Researcher: The target is a bacterial HPr domain-containing protein: METLNVSKKVMVQNAQGLHARPADLFVKTANRYSSSIEVTKGSETVDGKSILNILTLAAEQGTELEIHAIGDDANEALAALTELFEQGFE

The starting design is a 90-residue minibinder: SVTQKEVDEVFDKMEKKIDVKLANPGELTDKSVNELNSELAGLAFKYIDLTRDDPKLQRRVVRLTTKLALKIQRLFRIRRRQKKATGENQ

A model of the two together, with the target as the first chain:
Amino acid sequence: METLNVSKKVMVQNAQGLHARPADLFVKTANRYSSSIEVTKGSETVDGKSILNILTLAAEQGTELEIHAIGDDANEALAALTELFEQGFE
Amino acid sequence: SVTQKEVDEVFDKMEKKIDVKLANPGELTDKSVNELNSELAGLAFKYIDLTRDDPKLQRRVVRLTTKLALKIQRLFRIRRRQKKATGENQ
Repeated sequence: METLNVSKKVMVQNAQGLHARPADLFVKTANRYSSSIEVTKGSETVDGKSILNILTLAAEQGTELEIHAIGDDANEALAALTELFEQGFE
Repeated sequence: SVTQKEVDEVFDKMEKKIDVKLANPGELTDKSVNELNSELAGLAFKYIDLTRDDPKLQRRVVRLTTKLALKIQRLFRIRRRQKKATGENQ
């Protein structure tokens, strides 16, 4: 019996960064999955399911982040969240 | 739709609640800090949505939310130190 533990680096490509609607979309998407989600910027790691944590991360355009997902649906969660970044939160 | 005056009034009231707790740290409990955190998160979700068609006001909502989230982080740190000092489990 194994719990999946996966991660992937993403780049903030959109001009507004991870604020307002992108942050809302990220958090709502993350909350669709049972896996724990963490987002790391540099040495700072925050809960990806918390709108307040995501906003305080202050990830601007050009920032590299790492998304960590742990749980049974971790691959699905990571794929969905990565796609948001690849599409610029459009 | 909402106005900047309404946004400022709502977030000013929230800030005053947080500042009262910062000024009276002996009255902090895990419950009181968690309730402030949940209230701010609710305001953030609500006002990011309400300002979706007013980008300047929405950016102001984000800045105000982030400022207050950082103050709540200070409350969590104070509470953690209090529990360590009294031997109370965190």

How does it sit?

Modeller: Its second helix lays L40 and A41 against target L52, F45 against V27, K28 and I51, and I48 against A20. Its third helix meets target A20, L52, L55 and T56. Every structure and outcome here comes from computer prediction, with nothing measured in a lab.

Researcher: What do T to I at position 66 and Q to F at position 73 do to predicted affinity?

Modeller: They raise it, and both carry forward. Binder I66 adds target L55 to its T56 contact, while F73 rests against L52 and T56, where Q73 only grazed T56. Nonpolar side chains probably cover this greasy patch better, though the credit can't be divided.

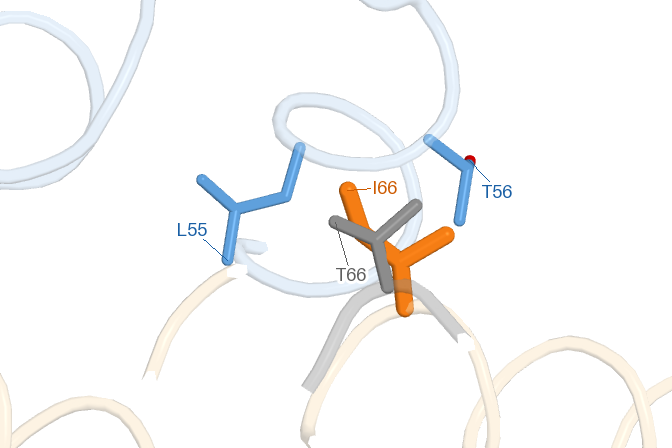
T to I at position 66 beside target L55 and T56, with the old side chain gray, the new one orange and target residues blue. Dashes in these pictures mark polar contacts in a single prediction; the description keeps to bonds found in a majority of the models.

Researcher: Is I to V at position 48 predicted to improve on the running best?

Modeller: No, it is a large step backward, with no reliable pose. Binder I48 lies against target A20, and valine, a carbon shorter, may leave a gap.

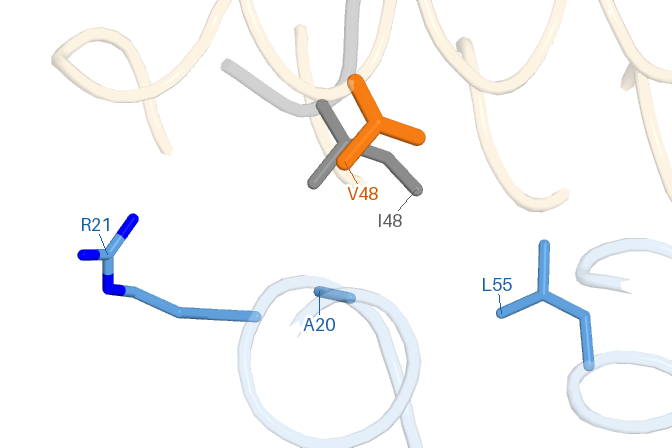
I to V at position 48, with target A20, R21 and L55.

Researcher: Is the candidate with R to E at position 52 a stronger binder?

Modeller: Yes, predicted stronger, and it becomes the running best. The binder's loop arginine had no lasting contact, while glutamate brushes target R21. Replacing a like charge with an opposite one plausibly helps.

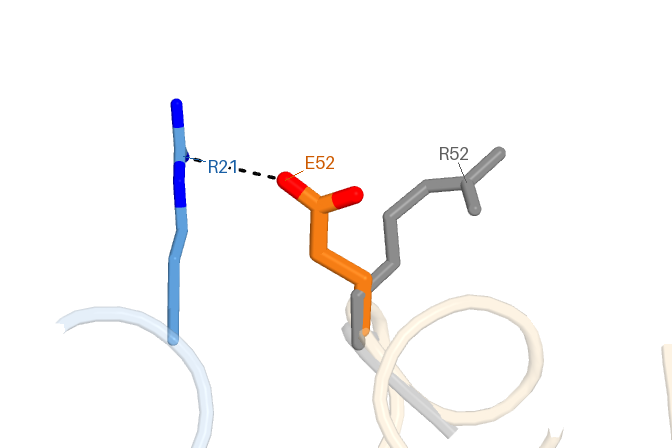
R to E at position 52, with target R21.

Researcher: With L to E at position 70, is the modelled complex more or less stable?

Modeller: Much less stable. Binder L70 only skims target T56, and glutamate makes no consistent contact. So small a loss doesn't explain the drop.

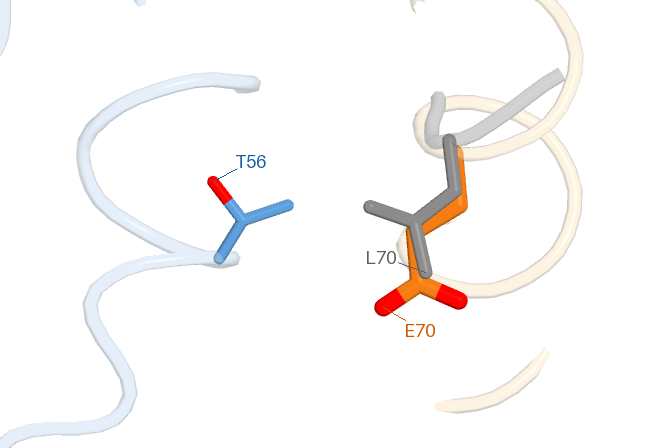
L to E at position 70, with target T56.

Researcher: How do A to L at position 41 and I to V at position 66 affect predicted affinity?

Modeller: They reduce it sharply, leaving the pose uncertain. Leucine may crowd target L52, which A41 touches, or valine may cover L55 and T56 less fully than I66.

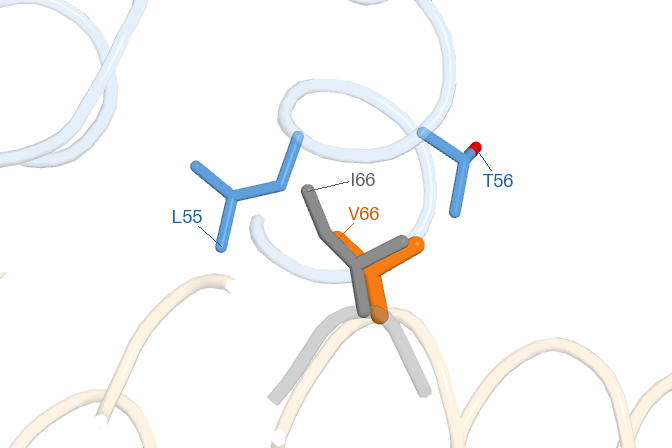
I to V at position 66, with target L55 and T56.

Researcher: Are Q to I at position 58 and V to L at position 62 a predicted improvement?

Modeller: No, a step backward. Both positions keep target A20 and L62 also reaches L55, but binder I66 loses T56. The added bulk may shift the helix.

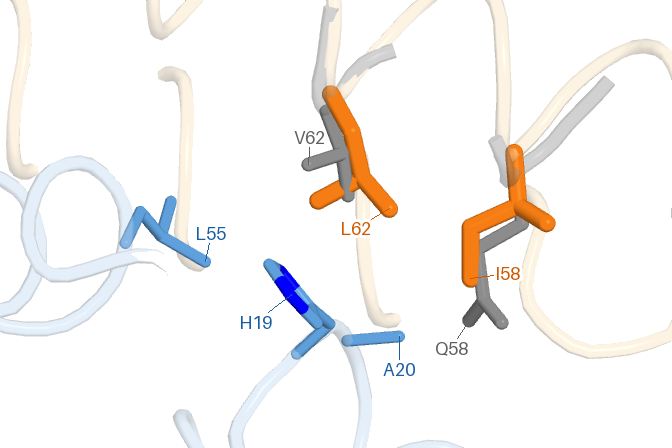
V to L at position 62 and Q to I at position 58, with target H19, A20 and L55.

Researcher: Do A to G at position 44 and I to L at position 48 make a stronger binder?

Modeller: No, it is predicted far weaker, with no trustworthy placement. Glycine removes the methyl that meets target I51 and can loosen a helix, while leucine reshapes the contact with A20. Either could be responsible.

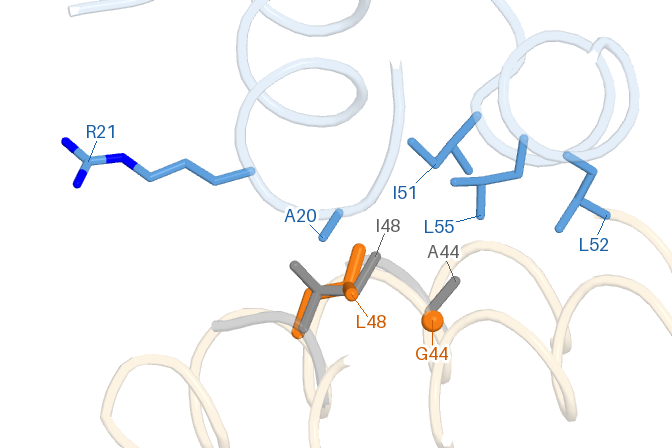
I to L at position 48 and A to G at position 44, laid onto the earlier pose, with target A20, I51 and L52.

Researcher: What happens to the complex's stability with F to K at position 45?

Modeller: It is predicted to fall steeply, and no clear pose emerges. The binder's ring spans target V27, K28 and I51. Lysine gives up that broad nonpolar face and may repel K28.

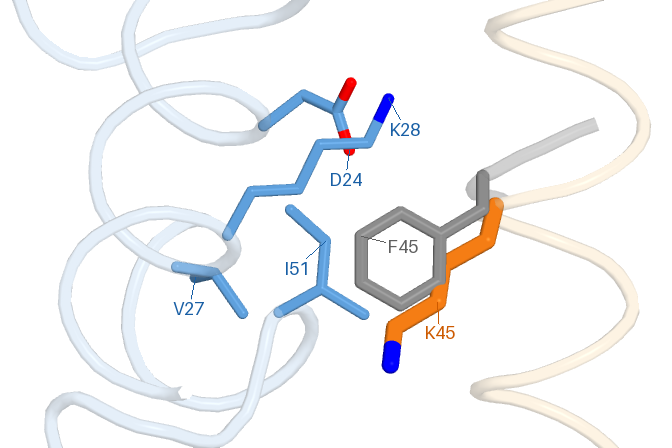
F to K at position 45, with target V27, K28 and I51.

Researcher: What do A to M at position 41 and I to M at position 66 do to affinity?

Modeller: Predicted affinity drops heavily, and the pose is unresolved. Methionine is nonpolar but long and flexible, so it may fit poorly where A41 meets target L52, or where I66 meets L55 and T56.

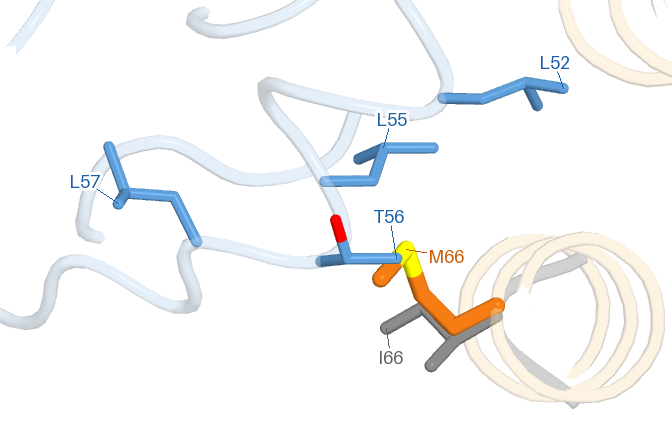
I to M at position 66, laid onto the earlier pose, with target L52, L55 and T56.

Researcher: Does N to H at position 24 improve on the running best?

Modeller: No, the predictions are roughly equal, so the swap isn't kept. Neither side chain in this binder loop holds a target contact.

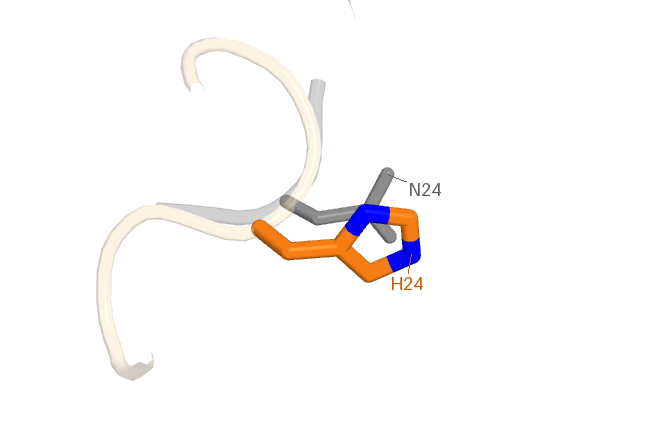
N to H at position 24, with no target residue near enough to draw.

Researcher: Is the candidate with L to M at position 40 a stronger binder?

Modeller: No, predicted much weaker, with no dependable pose. Binder L40 sits against target L52, and its branched shape may matter as much as its greasiness.

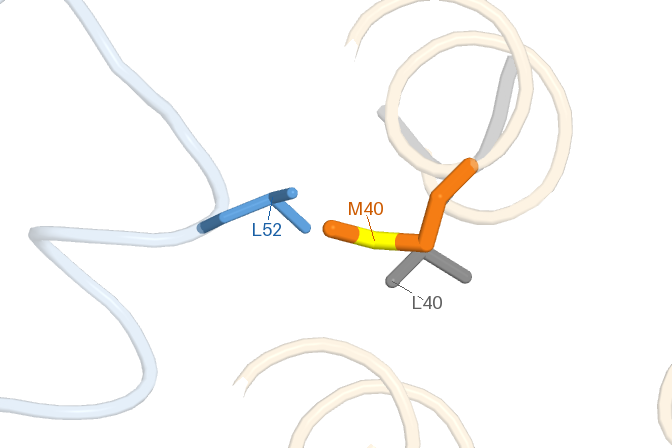
L to M at position 40, laid onto the earlier pose, with target L52.

Researcher: Would A to G at position 44 and F to L at position 45 make the complex more or less stable?

Modeller: Far less stable in the prediction, and its arrangement is uncertain. Both swaps shrink side chains touching target I51, and leucine may not span V27 and K28 as the ring does.

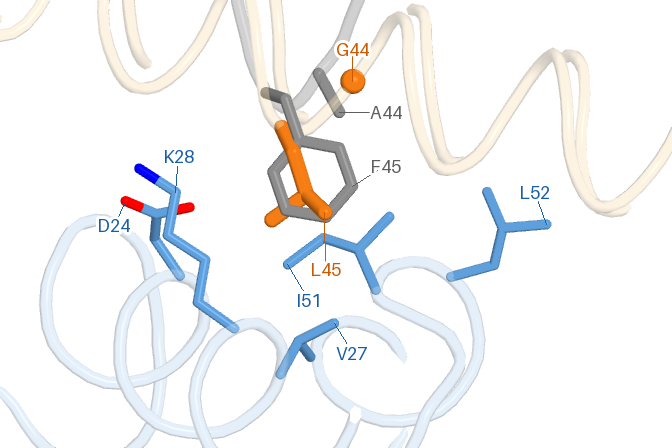
F to L at position 45 and A to G at position 44, with target V27, K28 and I51.

Researcher: How do A to M at position 41 and F to T at position 73 change predicted affinity?

Modeller: They lower it greatly. Binder M41 extends beyond target L52 to S50 and I51, but T73 loses the ring's hold on L52 and T56. That loss, or crowding at 41, could explain it.

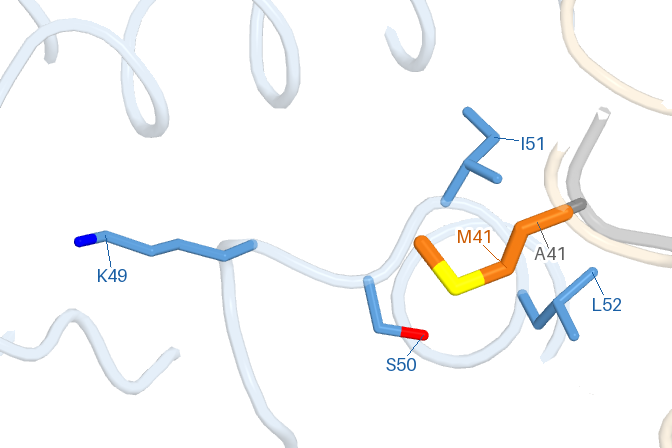
A to M at position 41, with target S50, I51 and L52.

Researcher: Are A to I at position 41 and E to Y at position 52 expected to be an improvement?

Modeller: No, a major setback. Binder I41 adds target I51 to its L52 contact, and Y52 lies against R21 with a backbone hydrogen bond. These gains may not offset bulk at 41 or the lost negative charge.

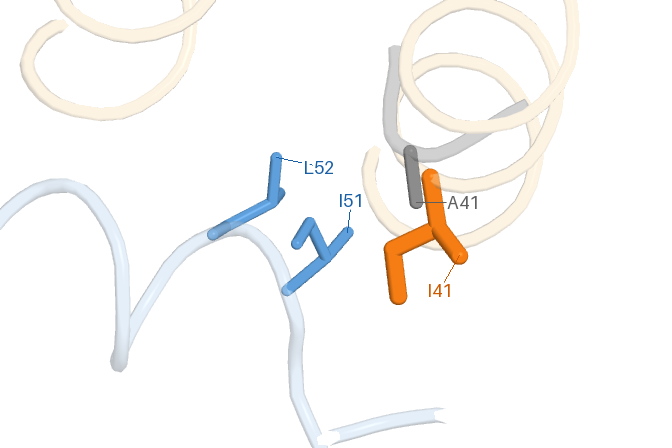
A to I at position 41, with target I51 and L52.

Researcher: Do A to N at position 44 and E to D at position 52 give a stronger binder?

Modeller: Yes, predicted stronger, and both carry forward. Binder N44 trades contact with target I51 for a hydrogen bond to D24, and D52 forms a salt bridge with R21, which glutamate only brushed. Binder I48 gains target D24 and V62 gains H19, while A41 loses its packing on L52, F45 on V27 and I66 on T56. The polar pairings probably outweigh those losses, though neither swap appears alone.

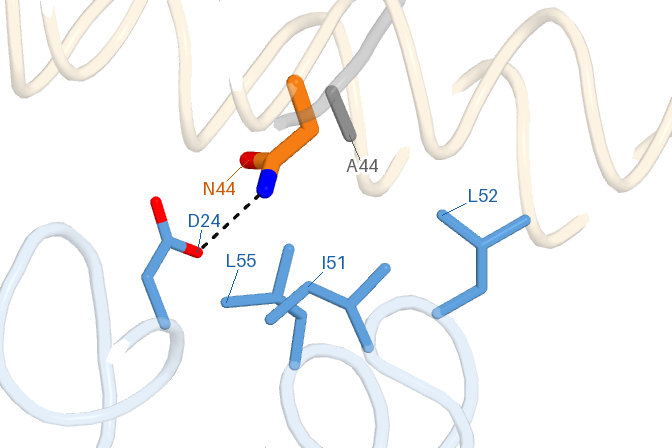
A to N at position 44, with target D24, I51, L52 and L55.

Researcher: With A to T at position 41 and T to I at position 65, is the complex more or less stable?

Modeller: Predicted much less stable, with no convincing pose. Binder A41 now just grazes target I51 and L52, and T65 sits against L55. Either larger side chain might crowd the interface.

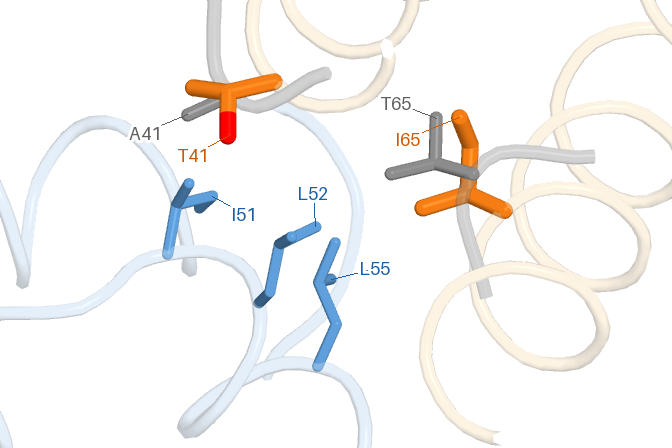
T to I at position 65 and A to T at position 41, with target I51, L52 and L55.

Researcher: Which design is best overall?

Modeller: The one carrying N44, D52, I66 and F73, predicted to bind far better than the start, with a confident interface: SVTQKEVDEVFDKMEKKIDVKLANPGELTDKSVNELNSELAGLNFKYIDLTDDDPKLQRRVVRLTIKLALKIFRLFRIRRRQKKATGENQ

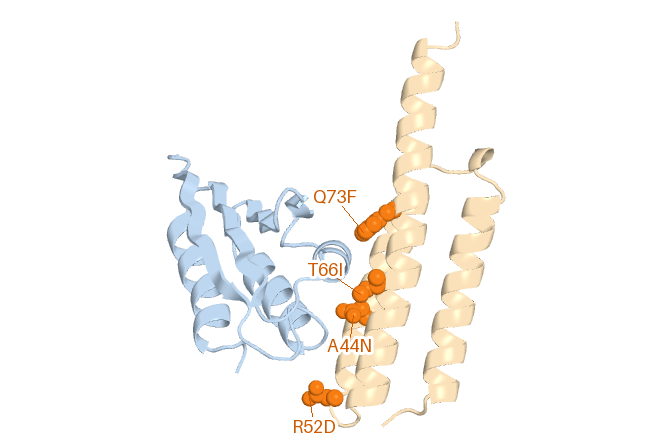
The final complex, with the target pale blue, the binder pale orange and side chains that differ from the start as orange spheres.

Researcher: What does this target want from a binder?

Modeller: The predictions favor well-fitted nonpolar cover for target L52, L55 and T56, supplied by binder L40, I66 and F73 alongside T65 and A69. They favor a ring at binder 45 against target K28 and I51, and I48, Q58 and V62 around target A20. Polar partners complete the interface: binder N44 for target D24, and acidic D49 and D52 for target R21.

They disfavor shortening binder I48, replacing L40 with methionine, or putting lysine at 45 or glutamate at 70. Glycine at 44 and anything larger than alanine at 41 also look risky, though those swaps only appear paired with others.